The target is a secretion system C-terminal sorting domain-containing protein from Croceivirga radicis. Its binding site consists of neighbouring strands and an adjoining loop.

Target sequence: MKHIYLCLFMVCISLSANAFHNTTPKSETSKIKLYPNPAYGNEIYITTSATGNKIVTVYDIFGGVQLKKQLTTNTLDISRLSAGTYILEVIQNNTTMTHKLVVK

Starting design, a 72-residue minibinder: DIIEEILDELGFSPEQRAKFNPRIAELIIEKAKKKGYSEKETREMAKEYIEAYAKGDEEVFEKYVDFLSEDQ

Modelled complex:
């Protein structure tokens, strides 16, 4: 009976000892966020989970390229886009990310 | 080339091929692979999108726009 409590105690100590090093690095998934979306104005903000320049391409739903720009900031001028639904592609650090963009 | 095979299978004319931008289908394929879809499933998704492109099936377009907007 005492051996059962000792085993449980040793397991708890092991878990506690790892807690200081158990800031598990959050899995850094390649995420893209667009705001505002829907977009009502002349610009949107594009943020990703990484740093570096972004190559942004905006496609209409038929695959027609409507806009392509290399961004050194997080702001994209969308003033030339008509109202509609688009696919926004970001290439950053050899990673491709896509997101729906709705322009109102 | 999987996209060219699909275009042949669907009977795209030379004029249709010249107007078709394969990039959206490529993005669907890339994302399906990253999400762990099989080669067969990935091909069927690309084919479904290309069929919808040819027919103007907006419901399928919205499906793949939403798919491309999903987190990985």
């Amino acid at each position: 009976m005492k051996h059962i409590y000792l085993c449980l105690f040793m397991v708890c100590i092991s878990l506690s000892a790892n807690a200081f090093h158990n800031t598990t690095p959050k899995s850094e998934t390649s995420k893209i966020k667009l705001y505002p979306n829907p977009a009502y104005g002349n610009e949107i903000y594009i943020t990703t989970s990484a740093t570096g320049n972004k190559i942004v391409t905006v496609y209409d739903i038929f695959g027609g390229v409507q806009l392509k720009k290399q961004l050194t900031t997080n702001t994209l001028d969308i003033s030339r886009l008509s109202a509609g639904t688009y696919i926004l592609e970001v290439i950053q650090n050899n990673t491709t990310m896509t997101h729906k963009l709705v322009v109102k | 080339d999987i996209i060219e095979e699909i275009l042949d299978e669907l009977g795209f004319s030379p004029e249709q091929r010249a107007k078709f931008n394969p990039r959206i289908a490529e993005l669907i394929i890339e994302k399906a692979k990253k999400k762990g879809y099989s080669e067969k499933e990935t091909r069927e998704m690309a084919k479904e999108y290309i069929e919808a492109y040819a027919k103007g099936d907006e419901e399928v377009f919205e499906k793949y726009v939403d798919f491309l907007s999903e987190d990985q």

The target's strands present Tyr59, Ile87, Glu89, Thr98, His99 and Lys100, and its loop presents Ile61, Phe62 and Gly63. All structures and changes in binding described here are computed, not measured experimentally. Every mutation is in the binder, and each design is built from and compared with the best one so far, called the baseline.

## Design 1: p.Glu30Ala

Binder Glu30, in helix 3, only grazes target Thr96. When p.Glu30Ala is modelled, the complex is essentially unaffected. Ala30 makes no lasting contact, suggesting that this peripheral touch contributes little.

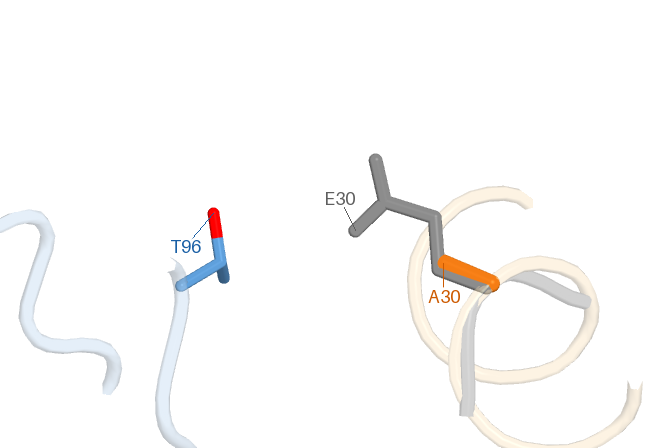
Close-up of p.Glu30Ala near target Thr96, with the old side chain gray, the new one orange and target residues blue. These views use one predicted model apiece and draw its polar contacts as dashes; the text follows the consensus of the predictions, so the two can differ.

## Design 2: p.Val65Trp

Binder Val65, in helix 5, rests against target Ile87 and Lys100. According to the model, p.Val65Trp likely diminishes binding. Trp65 reaches target Ile61, Thr85, Tyr86 and Ile87, but binder Phe61 leaves target Phe62, and binder Ser69 loses its hydrogen bond to target His99 and its packing against Lys100. The bulky indole probably prevents the helix from seating closely.

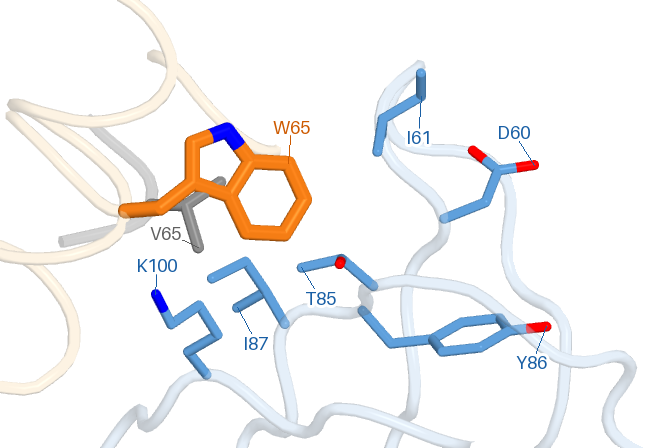
Close-up of p.Val65Trp with target Ile61, Thr85, Tyr86, Ile87 and Lys100.

## Design 3: p.Arg23Lys

Binder Arg23, in helix 3, lies against target Tyr59 and forms a salt bridge with Glu89. Next to the baseline, the p.Arg23Lys variant is predicted to bind about equally well. Lysine preserves both interactions while nearby contacts shift, so either long, positively charged side chain seems suitable.

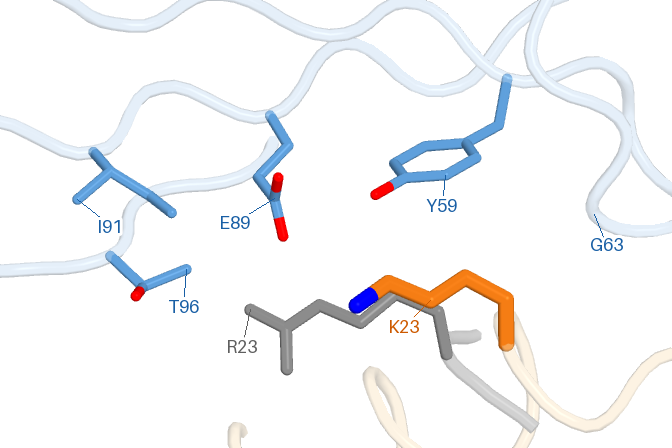
Close-up of p.Arg23Lys with target Tyr59 and Glu89.

## Design 4: p.Asp71Pro

Binder Asp71, in the C-terminal tail, has no persistent target contact. Modelling p.Asp71Pro leaves the stability of the complex much the same. Pro71 is likewise unengaged, and the tail apparently tolerates its restricted backbone.

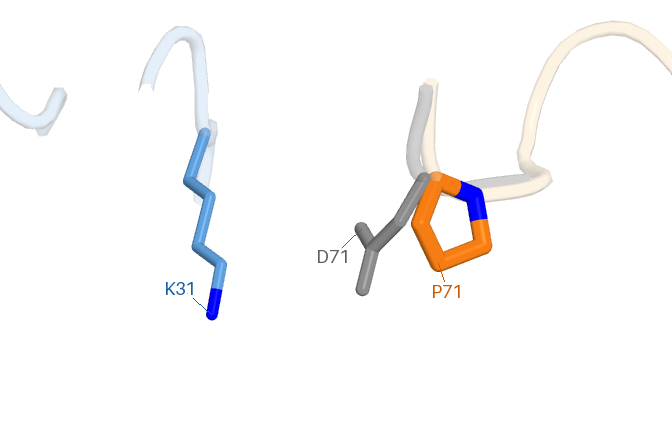
Close-up of p.Asp71Pro with target Lys31.

## Design 5: p.Arg23Ile and p.Leu27Asn

In binder helix 3, Arg23 engages target Tyr59 and Glu89, while Leu27 leans on target Thr98. The model indicates that p.Arg23Ile with p.Leu27Asn likely diminishes binding severely. No reliable bound arrangement emerges. Isoleucine cannot form the salt bridge and asparagine makes a nonpolar contact polar, but their separate costs are unknown.

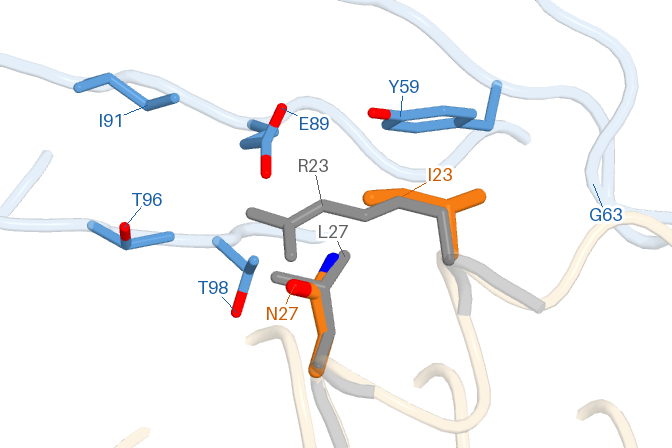
Close-up of p.Arg23Ile and p.Leu27Asn, laid onto the baseline pose, with target Tyr59, Glu89 and Thr98.

## Design 6: p.Arg23Lys and p.Leu68Val

Binder Arg23 meets target Tyr59 and Glu89. Binder Leu68, in helix 5, touches target Ile87 and hydrogen-bonds through its backbone to Thr98. Compared with the baseline, the variant with p.Arg23Lys and p.Leu68Val is predicted to bind far worse.

Both new residues retain these contacts, but binder Ile24, Leu27 and Ser69 lose interactions with target Tyr59, Thr98 and His99, respectively. Because p.Arg23Lys alone is neutral, suspicion falls on valine, whose shorter, β-branched side chain may support the helix end poorly.

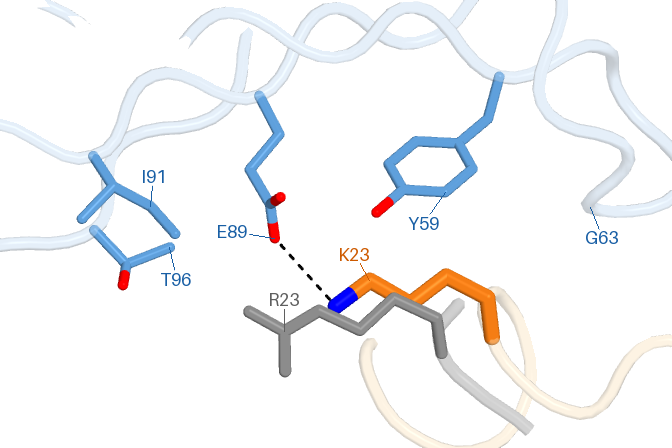
Close-up of p.Arg23Lys in design 6 with target Tyr59 and Glu89.

## Design 7: p.Leu68Arg

This design changes only binder Leu68, the partner of target Ile87 and Thr98. When p.Leu68Arg is modelled, the complex is strongly destabilized. The binder finds no dependable placement, plausibly because a long, charged side chain is ill suited to the nonpolar surroundings of target Ile87.

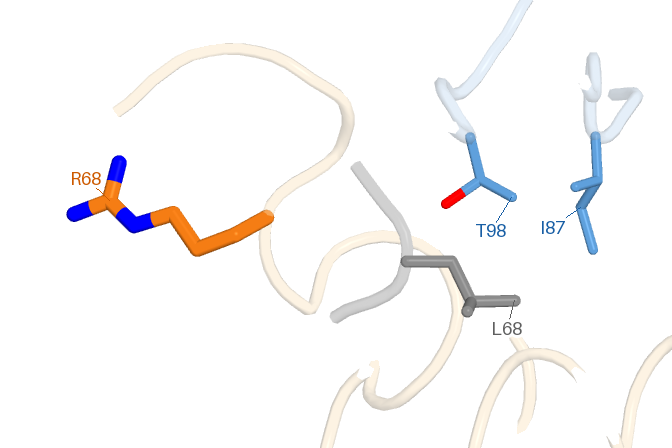
Close-up of p.Leu68Arg, laid onto the baseline pose, with target Ile87 and Thr98.

## Design 8: p.Tyr53Trp

Binder Tyr53, in helix 4, sits against target Phe62. From what the model says, p.Tyr53Trp likely enhances binding, and this design becomes the baseline. Trp53 keeps the packing and adds a hydrogen bond to the backbone of target Phe62, although binder Asn21 and Ile24 no longer pack against target Gly63. The indole may suit this loop by combining a broad nonpolar face with an NH donor.

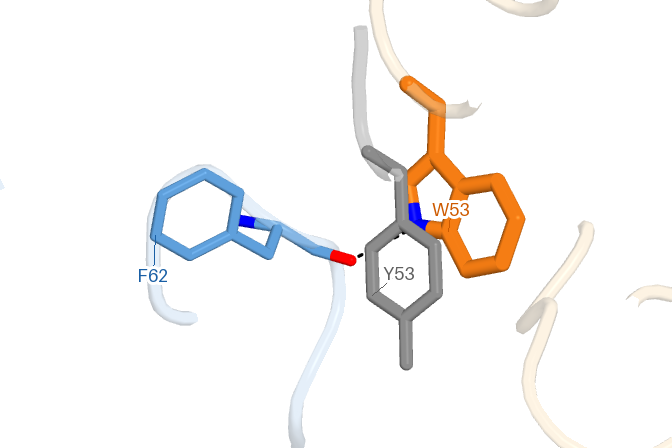
Close-up of p.Tyr53Trp with target Phe62.

## Design 9: p.Lys19Arg

Binder Lys19, in helix 2, makes no sustained contact with the target. The p.Lys19Arg variant is expected to bind about as well as the baseline. Arg19 keeps the charge and also stays clear of the interface, which probably explains the result.

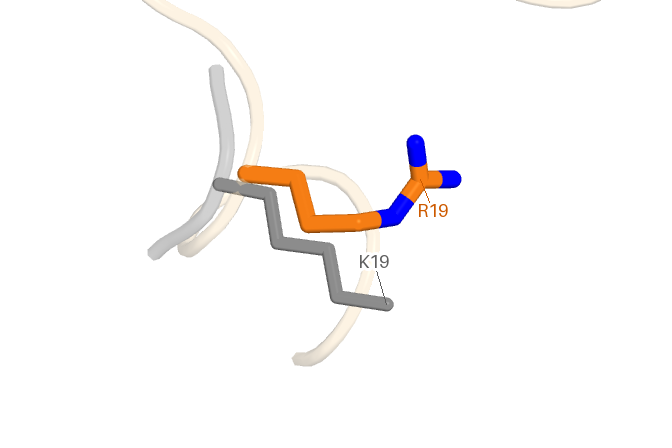
Close-up of p.Lys19Arg, with no target residue near enough to be drawn.

## Design 10: p.Glu62Phe and p.Leu68Arg

In binder helix 5, Glu62 now just brushes target Lys100, while Leu68 contacts target Ile87 and Thr98. Modelling p.Glu62Phe with p.Leu68Arg greatly destabilizes the complex. No trustworthy binding mode is found. Since p.Leu68Arg alone has a similar effect in design 7, it could account for the loss, leaving the effect of Phe62 in the binder unresolved.

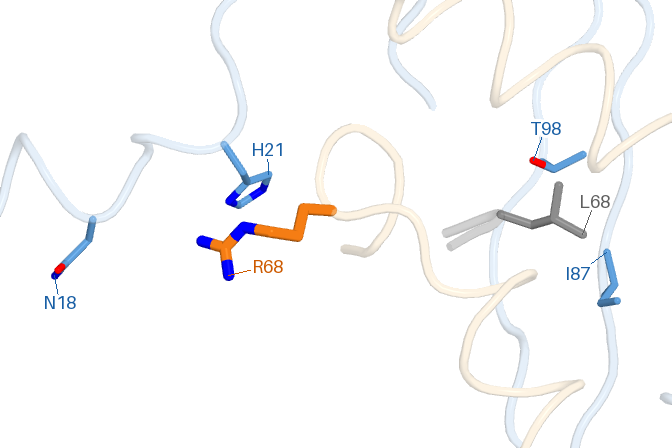
Close-up of p.Leu68Arg in design 10, laid onto the baseline pose, with target Ile87 and Thr98.

## Design 11: p.Glu5Ser and p.Phe61Leu

Binder Glu5, in helix 1, has no stable target contact, whereas binder Phe61, in helix 5, nestles against target Ile61 and Phe62. The model suggests that p.Glu5Ser with p.Phe61Leu likely enhances binding, and both pass into the baseline.

Ser5 remains unengaged and Leu61 keeps both loop partners. Binder Glu58 now packs against the same target residues, and binder Glu62 against target Ile61. Binder Lys34 loses a hydrogen bond to the backbone of target Thr96, and binder Leu68 slips off target Ile87. The smaller leucine may let helix 5 settle closer to the loop, though neither mutation is tested alone.

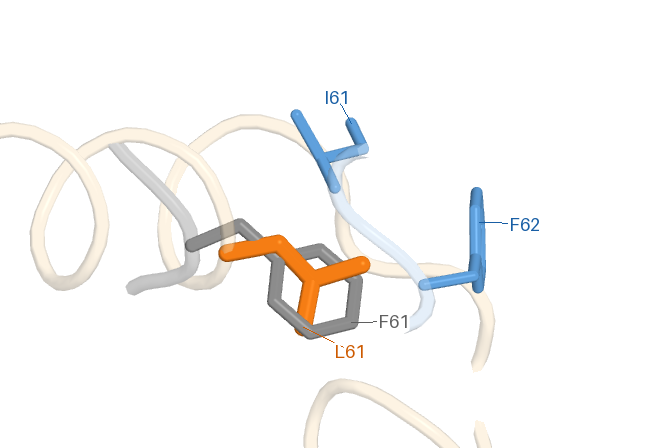
Close-up of p.Phe61Leu with target Ile61 and Phe62.

## Design 12: p.Glu62Asp and p.Ser69Asp

Binder Glu62 lies against target Ile61. Binder Ser69, just beyond helix 5, hydrogen-bonds to target His99 and the backbone of Lys100, and also packs against that lysine. Relative to the baseline, the variant with p.Glu62Asp and p.Ser69Asp has similar predicted binding. The shorter Asp62 scarcely reaches target Ile61, but Asp69 preserves the serine's interactions, suggesting that another small polar residue can fill this role.

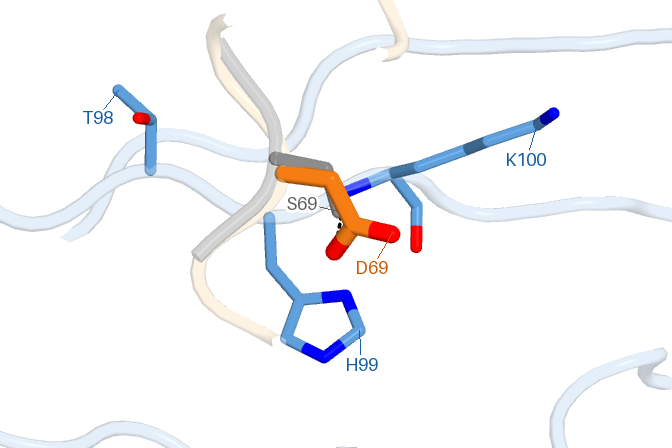
Close-up of p.Ser69Asp with target Thr98, His99 and Lys100.

## Design 13: p.Ser69Tyr

The baseline retains binder Ser69 and its hydrogen bonds to target His99 and Lys100. When p.Ser69Tyr is modelled, the complex is markedly destabilized. Tyr69 lies against both residues but hydrogen-bonds to neither. Its hydroxyl is probably too far from the backbone to do what serine and aspartate can.

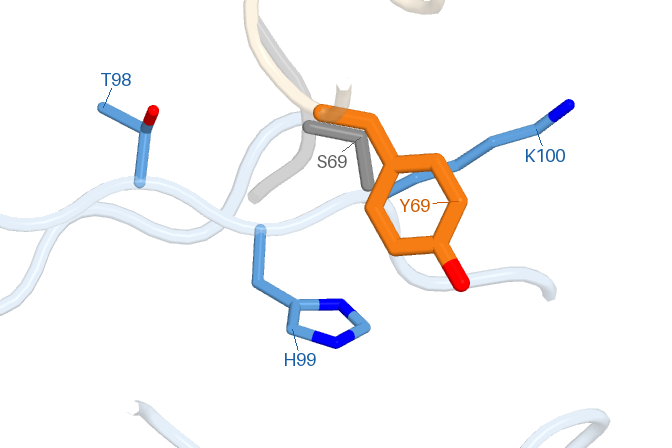
Close-up of p.Ser69Tyr with target Thr98, His99 and Lys100.

## Design 14: p.Lys34Ser

Binder Lys34, in helix 3, now has only a glancing contact with target Thr96. By the model's account, p.Lys34Ser likely has little effect on binding. Ser34 makes no consistent contact, while binder Ile24 and Leu68 regain target Gly63 and Ile87, respectively. As in design 1, contact with target Thr96 seems dispensable.

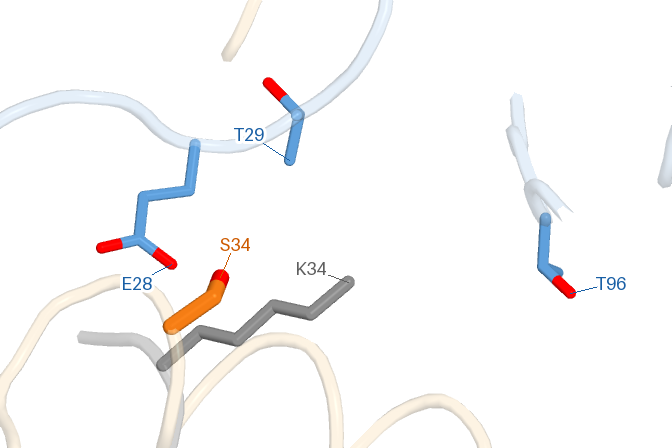
Close-up of p.Lys34Ser with target Glu28, Thr29 and Thr96.

## Design 15: p.Glu58Ala and p.Leu61Lys

Binder Glu58 and Leu61, both in helix 5, cover target Ile61 and Phe62. Against the baseline, the variant with p.Glu58Ala and p.Leu61Lys is predicted to bind much worse. Ala58 loses the loop, and binder Glu62 leaves target Ile61. Lys61 still touches both loop residues but brings a charge to a hydrophobic patch. Lost coverage, the added charge or both may be responsible.

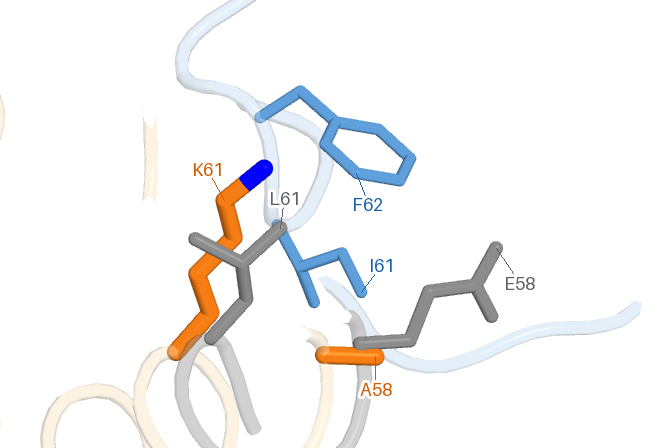
Close-up of p.Leu61Lys and p.Glu58Ala with target Ile61 and Phe62.

## Design 16: p.Trp53Val

Binder Trp53 packs against target Phe62 and hydrogen-bonds to its backbone. With p.Trp53Val modelled, the complex is largely unaffected, so the baseline stands. Val53 keeps only the packing, while binder Tyr49 gains a hydrogen bond to the backbone of target Ile61 and binder Leu68 regains target Ile87. These gains may compensate, and the indole's hydrogen bond is evidently not essential in this background.

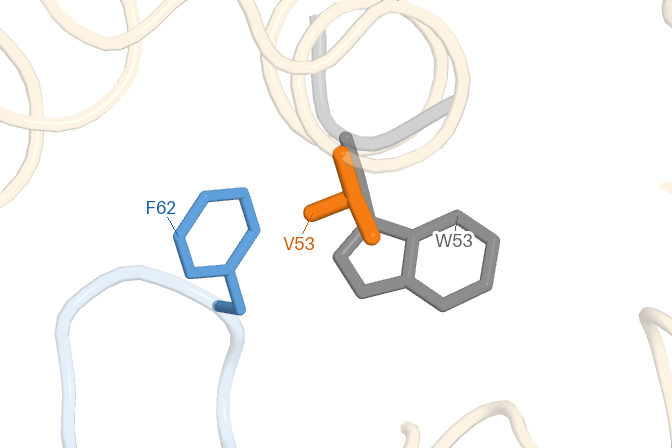
Close-up of p.Trp53Val with target Phe62.

## Final design and interface preferences

The best overall is design 11, which carries p.Glu5Ser, p.Tyr53Trp and p.Phe61Leu and is predicted to bind far better than the starting design, with a confidently modelled interface.

Final sequence: DIIESILDELGFSPEQRAKFNPRIAELIIEKAKKKGYSEKETREMAKEYIEAWAKGDEEVLEKYVDFLSEDQ

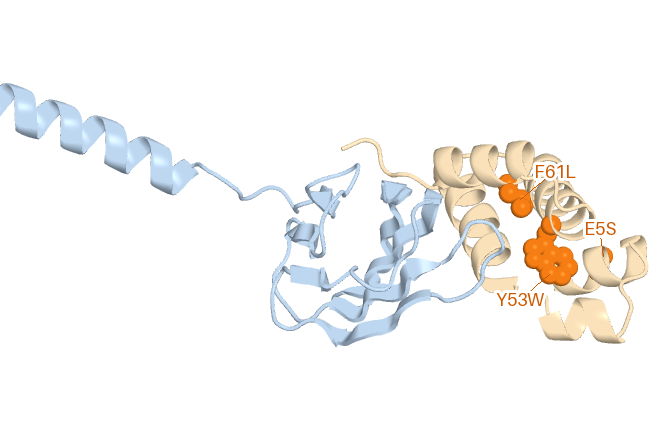
The whole final complex, with the target pale blue, the binder pale orange and side chains that differ from the start as orange spheres.

The predictions favor nonpolar cover for target Ile61 and Phe62. This comes from tryptophan or valine at binder position 53 and leucine at 61, supported by the side chains of binder Glu58 and Glu62. Across the strands, they favor arginine or lysine at binder position 23, facing target Tyr59 and Glu89, with binder Ile24 and Leu27 packing alongside.

Near target Ile87 and the Thr98–Lys100 strand, the predictions favor a compact valine at binder position 65, leucine at 68 and a small hydrogen-bonding residue at 69. Binder Asp66 adds a salt bridge to target Lys100, and binder Glu70 a backbone hydrogen bond to target Thr98, although neither is varied here. Binder positions 19, 30, 34 and 71 tolerate the substitutions tried.

The models argue against large aromatics at binder positions 65 and 69, and against arginine or, probably, valine at 68. They also disfavor the paired changes that remove charge and nonpolar packing at 23 and 27, or that shorten residue 58 while placing a charge at 61.